The target is a DNA-binding transcriptional regulator of the MarR family from Breznakia: MSDGNRVHKLRRLMYRFKNVRRPEKGKDHMRMHDMMMLVGIQKVGNGEAVKMSQLSSYFKITAPAVSQIMRKLENQGYIERIIRDEDRRSVYVKVSDKAIKEIKMIQAHMDKTLIDMIDYLGEEDTDELIRLLDKVLDYMDKQEGVRKC

The starting design is a 66-residue minibinder: SPSIASFAADVYEAVVRALALLKRNAPKALGDDEGAKRRFERLPRKFLRAFDREFGGDAEEEWEAA

Predicted complex (target, then binder):
Amino acid sequence: MSDGNRVHKLRRLMYRFKNVRRPEKGKDHMRMHDMMMLVGIQKVGNGEAVKMSQLSSYFKITAPAVSQIMRKLENQGYIERIIRDEDRRSVYVKVSDKAIKEIKMIQAHMDKTLIDMIDYLGEEDTDELIRLLDKVLDYMDKQEGVRKC
Amino acid sequence: SPSIASFAADVYEAVVRALALLKRNAPKALGDDEGAKRRFERLPRKFLRAFDREFGGDAEEEWEAA
């Protein structure tokens, strides 16, 4: 298995770690939560502008929550509002060029960091760590489902 | 850059908090697999040591204290 695959798996685990911590209130710079939302917007739209109602469904949050997040991201210059002639009552959003550049820079830095960490850990220890973290996180996901009723 | 630094700080906090919670859940999650339990003491520490080296923090020490 290649180091590229290990980096992908570790990056996915780090995003899963998000579920065990409260979101940080943002400042003027791209935060982890902001990046996760922006990447999600790109996925939903496949690179095109997206209705805000699609984001509510995708992120499984309320429409007011989506609106609040989009206002924050717009104020930071990370999204742009798009008005379509055929659907002028709906708000469409698209990830801005500024955000795309910042996401690429952050991803490149994190990928390099993860490669350096894999080199330190070694392949065998990295593979076992990933397996153990997945196992404990999967257990916690089952417990969270029970607790939520 | 300021965005990289801000993002890195968020990742650092998320990792530290997540591993502390995983440490508490690992005994039940890993059950009777005593080898896995021993590796779950060693491997997250080694990871956090590497993490502290990259980000300049005390995550390994905080994990040990938790």
């Amino acid at each position: 298995m290649s180091d590229g695959n290990r980096v992908h798996k570790l990056r996915r685990l780090m995003y899963r770690f998000k579920n065990v911590r409260r979101p940080e209130k943002g400042k003027d710079h791209m935060r982890m939560h902001d990046m996760m939302m922006l990447v999600g917007i790109q996925k939903v739209g496949n690179g095109e502008a997206v209705k805000m109602s699609q984001l509510s469904s995708y992120f499984k949050i309320t429409a007011p929550a989506v609106s609040q997040i989009m206002r924050k991201l717009e104020n930071q210059g990370y999204i742009e509002r798009i008005i379509r002639d055929e659907d002028r009552r709906s708000v469409y959003v698209k990830v801005s060029d500024k955000a795309i550049k910042e996401i690429k820079m952050i991803q490149a830095h994190m990928d390099k960091t993860l490669i350096d960490m894999i080199d330190y850990l070694g392949e065998e220890d990295t593979d076992e760590l990933i397996r153990l973290l997945d196992k404990v996180l999967d257990y916690m996901d089952k417990q969270e489902g029970v607790r939520k009723c | 850059s300021p965005s990289i630094a801000s993002f890195a700080a968020d990742v650092y906090e998320a990792v530290v908090r997540a591993l502390a919670l995983l440490k508490r859940n690992a005994p039940k999650a890993l059950g009777d697999d005593e080898g896995a339990k021993r590796r779950f003491e060693r491997l997250p520490r080694k990871f956090l040591r590497a993490f502290d080296r990259e980000f300049g923090g005390d995550a390994e020490e905080e994990w040990e204290a938790a």

The site is largely helical. Binder helix 1 runs from target His29, Arg31 and a nonpolar patch around Met32 to Phe17, Val136 and Tyr139. Helix 2 covers target Met117, Leu121 and Leu129, beside acidic Asp125 and Glu128. All structures and binding effects described here, however plausible, are computed rather than measured. Each variant is compared with the reference, the best design up to that point.

## Variant 1

S6A, F7Y and A18S alter helix 1. Ser6 touches target His29 and hydrogen-bonds to Arg31, Phe7 lies against target Met32, Met35, Ile106 and Met110, and Ala18 meets target Phe17. Predicted binding is essentially unchanged, and the reference stays. All three positions keep their packing, though the Arg31 hydrogen bond goes, suggesting tolerance for similarly sized side chains.

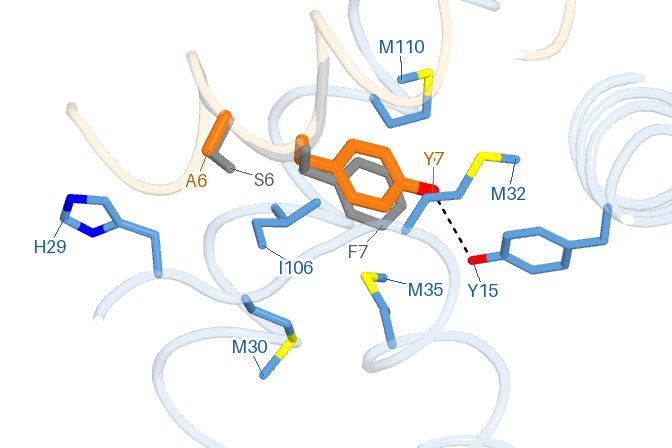
F7Y and S6A near target His29, Met32 and Ile106, with old side chains gray, new ones orange and target residues blue. The close-ups each come from a single predicted structure, whose polar contacts are dashed; the description keeps to bonds found in a majority of the models.

## Variant 2

K28R, A29K and A50V change residues that touch, respectively, target Tyr139, Val136 and Tyr139, and Met117 and Tyr120. The variant is far inferior by the score and cannot be placed reliably. Crowding at either alanine site is possible, but no substitution can be singled out.

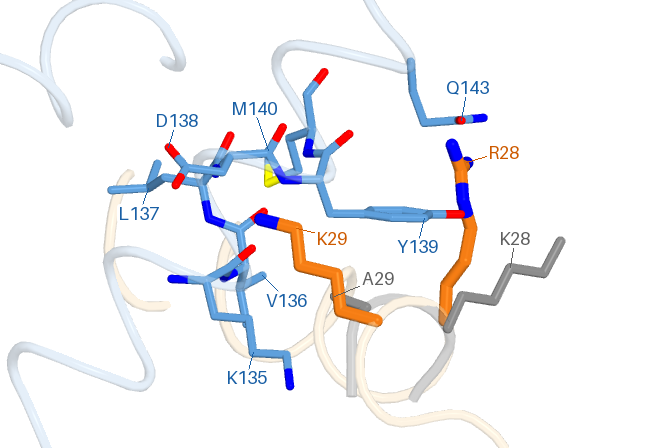
A29K and K28R overlaid on the reference pose, near target Val136 and Tyr139.

## Variant 3

S6A removes the hydroxyl bonded to target Arg31, and A8S changes a helix 1 alanine with no consistent contact. The variant is level with the reference by the score and is not kept. Ala6 touches target His29 and Arg31, perhaps offsetting the lost bond, while Ser8 grazes target His109.

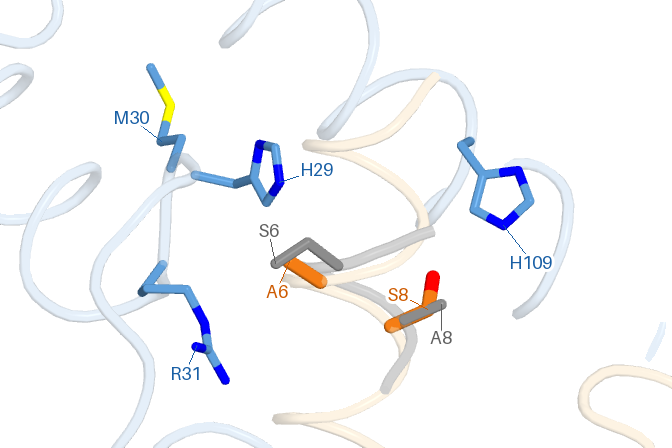
S6A and A8S with target His29, Arg31 and His109.

## Variant 4

S6Q, P44W and K46I replace Ser6, beside target His29 and Arg31; Pro44, on target Leu129; and Lys46, which bonds to target Asp125 and the Leu121 backbone. The set is predicted to weaken binding greatly, and no dependable pose emerges. Isoleucine cannot make the lysine's polar bonds and tryptophan may be too bulky, but their effects are not separated.

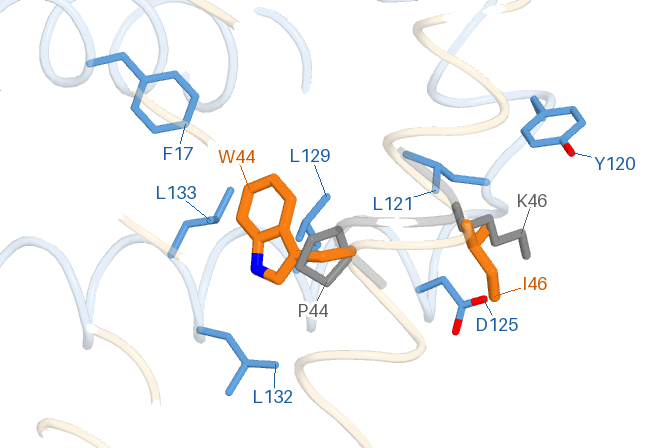
K46I and P44W overlaid on the reference pose, near target Leu121, Asp125 and Leu129.

## Variant 5

F40M, K46R and E54M alter helix 2. Phe40 covers target Leu132, Leu133 and Val136, Lys46 pairs with target Asp125, and Glu54 touches target Thr113 near Asp116. By the score, the variant is far inferior. Its placement is uncertain, so loss of the rigid ring is only one candidate cause.

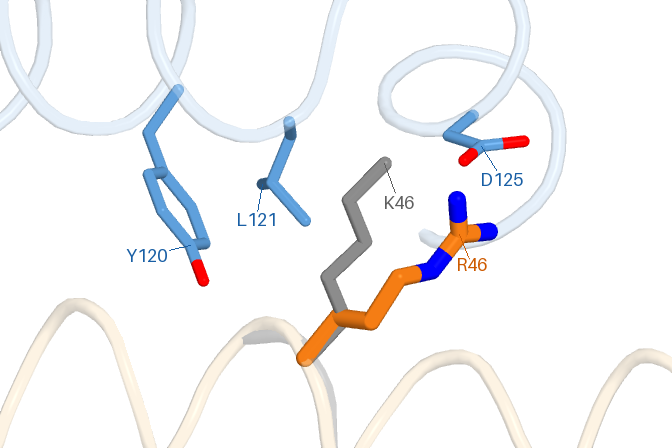
K46R overlaid on the reference pose, near target Tyr120, Leu121 and Asp125.

## Variant 6

F55L replaces a helix 2 ring resting on target Met110 and Thr113. This substitution alone is predicted to weaken binding greatly, leaving no reliable pose. Leucine is also nonpolar, so the ring's size or flat shape probably matters in this design.

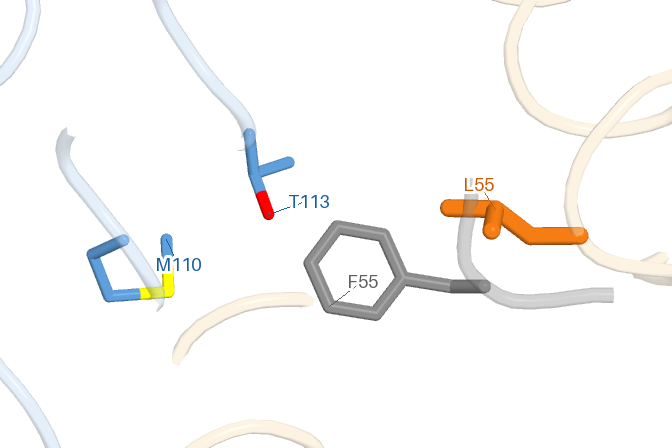
F55L overlaid on the reference pose, near target Met110 and Thr113.

## Variant 7

E13S replaces a helix 1 glutamate that forms a salt bridge with target Arg21. Predicted binding holds steady, and the reference is retained. Ser13 scarcely reaches the arginine, suggesting that the bridge adds little, as is common for charge pairs exposed to water.

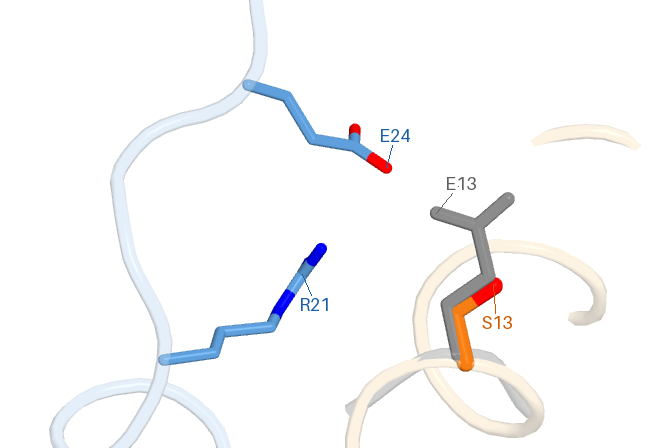
E13S with target Arg21 and Glu24.

## Variant 8

F7Y, L22A and P44S change Phe7 in the target's Met32 patch, Leu22 against target Phe17, Val136, Leu137 and Met140, and Pro44 on target Leu129. The variant is superior by the score and becomes the reference, carrying all three forward.

Tyr7 keeps the ring's packing and adds a hydrogen bond to target Tyr15. Ala22 retains only target Phe17, and Ser44 grazes target Leu129. The new bond may help, as may removing a proline from helix 2. However, F7Y gives neither that bond nor a gain in variant 1, so credit belongs to the combination.

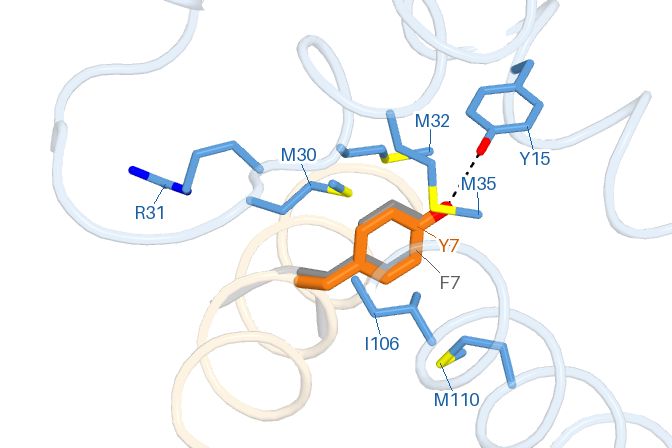
F7Y with target Tyr15, Met32, Met35, Ile106 and Met110.

## Variant 9

D10E, A29L and F47M replace Asp10, bonded to target Arg31 and the Met32 backbone; Ala29, against target Val136 and Tyr139; and Phe47, on target Met117, Leu121 and Leu129. Binding is predicted to weaken sharply. With no trustworthy pose, altered reach at 10, crowding at 29 and ring loss at 47 all remain possible causes.

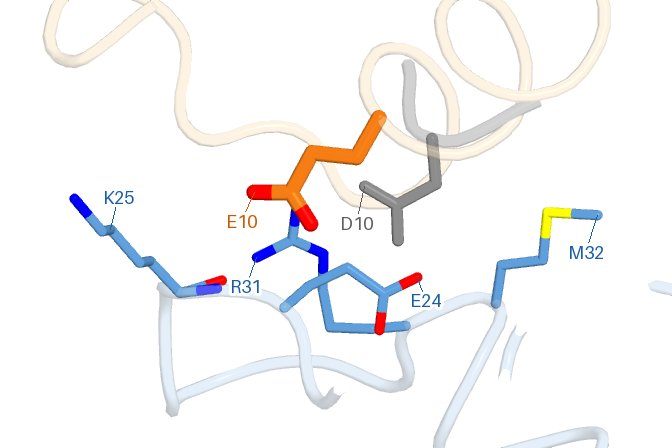
D10E overlaid on the reference pose, near target Glu24, Arg31 and Met32.

## Variant 10

Y7W, D10T and A14F change three helix 1 residues around target Met32, including the partners of target Tyr15 and Arg31. The result is inferior by the score. Trp7 touches only target Met105 and Ile106, Thr10 hydrogen-bonds to target His29, and Phe14 meets target Met14 and Met32. These contacts apparently fail to make up for the tyrosine's fit and the aspartate's salt bridge.

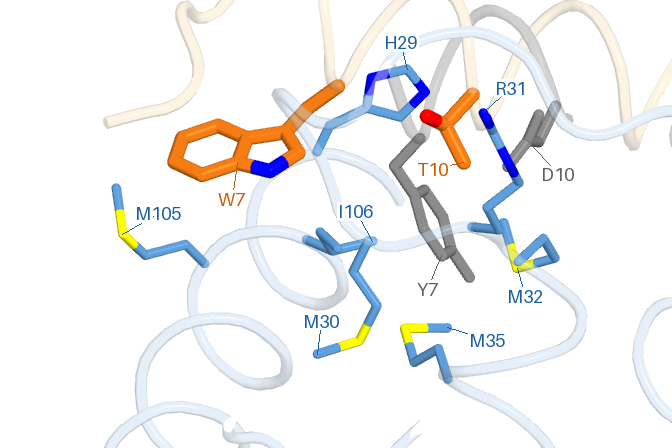
Y7W and D10T with target His29, Arg31, Met32, Met105 and Ile106.

## Variant 11

K28R, L43M and E54M replace Lys28 on target Tyr139, Leu43 against target Asp125, Glu128 and Leu129, and Glu54 on target Thr113 and Met117. Together they are predicted to weaken binding. Arg28 keeps its partner, but Met43 loses target Glu128, and binder Arg42 loses its salt bridge to target Asp125. These losses may outweigh any benefit from neutral Met54 lying against acidic target Asp116.

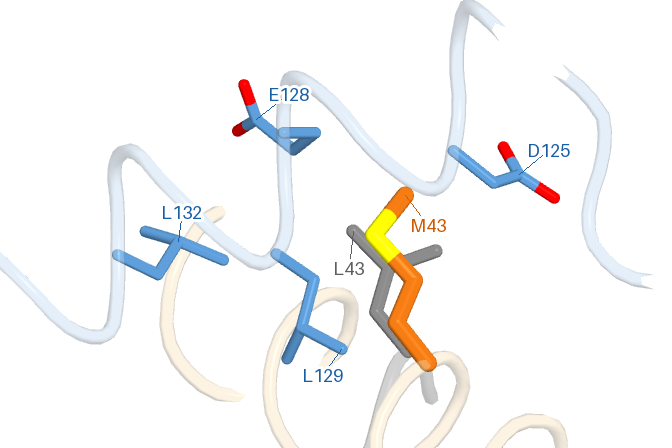
L43M with target Asp125, Glu128 and Leu129.

## Variant 12

S6A and L21E replace Ser6, hydrogen-bonded to target Arg31, and Leu21, a helix 1 residue that only brushes target Phe17 and Met140. The pair is predicted to strengthen binding, and both enter the reference.

Ala6 rests on target His29 and Glu21 on target Met140. Binder Val11 and Arg17 gain contacts with target Met32 and Asn19, while hydrogen bonds to target Tyr15 and Glu102 disappear. Earlier variants containing S6A are neutral, which points tentatively to L21E. Glutamate may suit an interface edge, packing with its carbons while its charge stays in water.

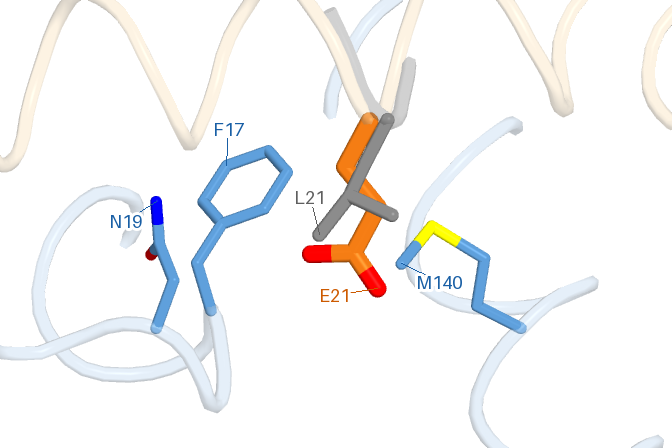
L21E with target Phe17, Asn19 and Met140.

## Variant 13

I4H changes a residue early in helix 1 that touches target Met105 and His109. The variant is inferior by the score. His4 packs against target Met105 and Ile106 and bonds to the Met105 backbone, but leaves His109, and contacts with target Asn19 and Phe17 are lost elsewhere. The new bond may not repay the cost of partly burying a polar ring.

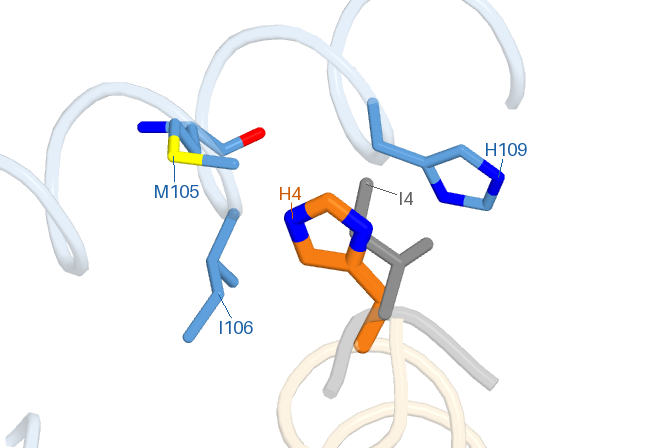
I4H with target Met105, Ile106 and His109.

## Variant 14

K28R and A29S alter two neighbors of target Tyr139, while F47M replaces the ring on target Met117, Leu121 and Leu129. Predicted binding weakens greatly. Arg28 and Ser29 keep their partners, but Met47 loses target Leu121, the binder shifts, and its Glu54 leaves target Thr113 and Met117. The ring may seat helix 2, although F47M is not tested alone.

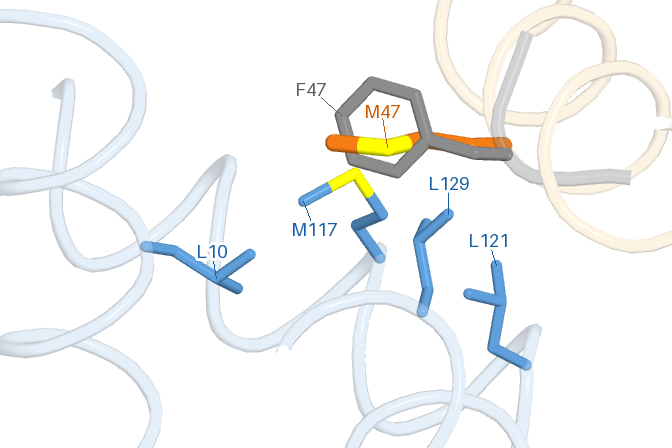
F47M with target Met117, Leu121 and Leu129.

## Variant 15

A8S adds a hydroxyl to a side chain that just reaches target Met110. The variant is superior by the score and becomes the reference. Ser8 only skims target His109 and Met110, but binder Tyr7 regains its hydrogen bond to target Tyr15. The benefit may be indirect and depend on context, since A8S with S6A is neutral in variant 3.

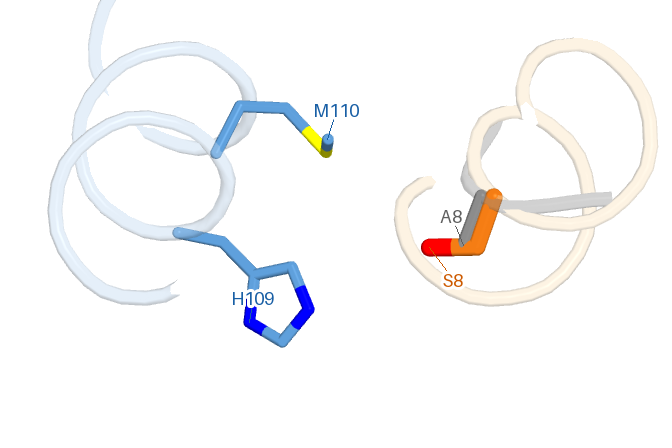
A8S with target His109 and Met110.

## Variant 16

R39Y replaces a helix 2 arginine that pairs with target Glu128 and lies near target Arg131. The substitution is predicted to weaken binding severely, and no convincing pose is found. Tyrosine cannot form the salt bridge, which seemingly matters more than relieving repulsion between the arginines.

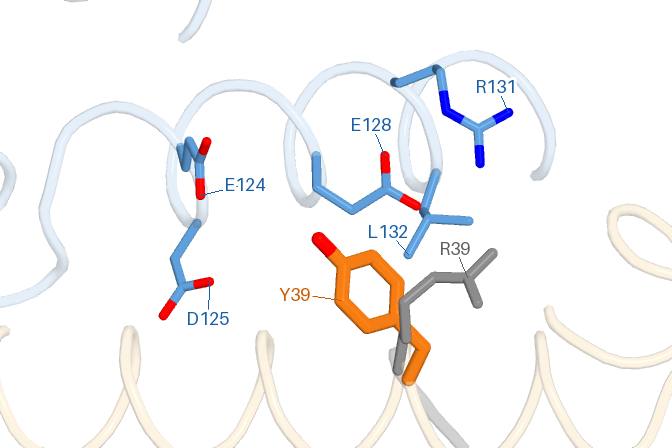
R39Y overlaid on the reference pose, near target Glu128 and Arg131.

## Variant 17

A14V, A29V and F55S change Ala14, which touches target Met32 and makes a backbone hydrogen bond to Asn19; Ala29, on target Val136 and Tyr139; and Phe55, on target Thr113. By the score, the combination is inferior. Val14 loses the hydrogen bond, Val29 trades target Val136 for Lys135, and Ser55 has no lasting contact. Branched side chains may fit poorly at the alanine sites, though the missing ring could also explain the decline.

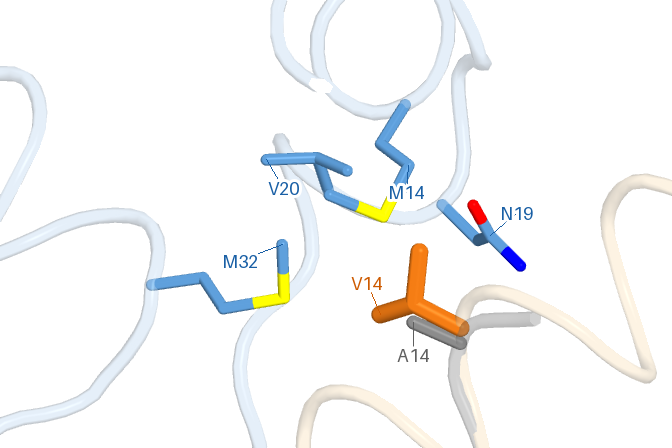
A14V with target Met14, Asn19 and Met32.

## Variant 18

A6I enlarges the alanine resting on target His29. Predicted binding is about the same, and the reference stands. Ile6 also reaches target Arg31, while nearby hydrogen bonds rearrange and the one to target Tyr15 is lost. The gains and losses may cancel.

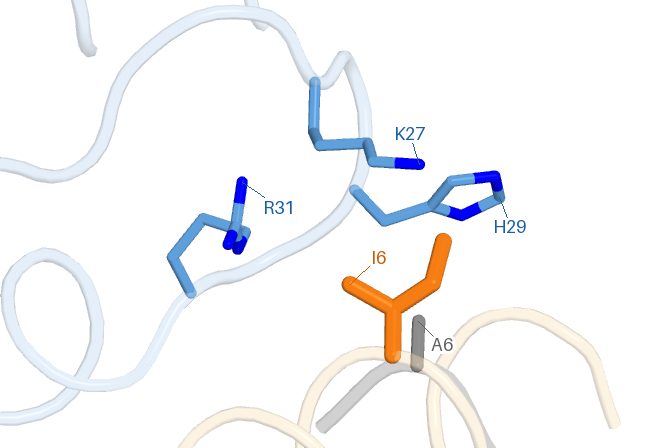
A6I with target Lys27, His29 and Arg31.

## Resulting design and target preferences

The best design is variant 15, carrying S6A, F7Y, A8S, L21E, L22A and P44S. It is far superior to the start by the score, and its interface is modelled with confidence.

Its sequence is: SPSIAAYSADVYEAVVRALAEAKRNAPKALGDDEGAKRRFERLSRKFLRAFDREFGGDAEEEWEAA

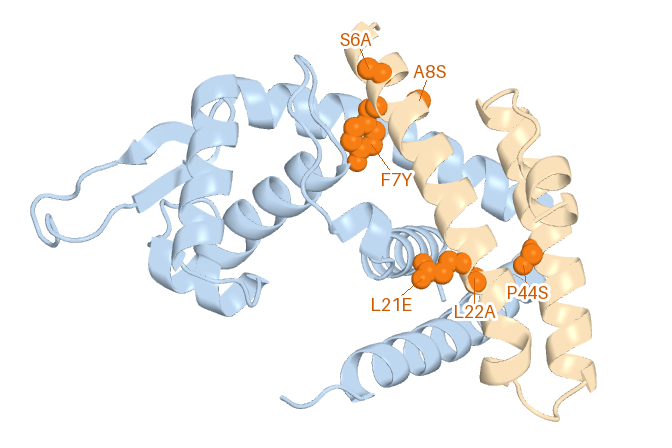
The final complex, with the target pale blue, the binder pale orange and side chains that differ from the start as orange spheres.

On binder helix 1, the predictions favor tyrosine or phenylalanine at 7 in the target's methionine-rich patch, and isoleucine over histidine at 4. Combined substitutions suggest, less firmly, keeping aspartate at 10 for target Arg31 and alanine at 14 and 29. Binder Ser8, Glu21 and Ala22 accompany gains, whereas positions 6 and 13 tolerate some change.

On helix 2, the predictions favor nonpolar packing flanked by positive charge. Binder Phe40, Leu43, Phe47 and Phe55 cover the target from Leu132 to Thr113, while binder Arg39, Arg42 and Lys46 pair with target Glu128 and Asp125. Serine in place of proline at 44 accompanies a gain. Single substitutions argue most directly against giving up the charge at 39 or the ring at 55. Removing the ring at 47 and enlarging the alanines at 14 and 29 also appear best avoided, though that evidence comes only from combinations.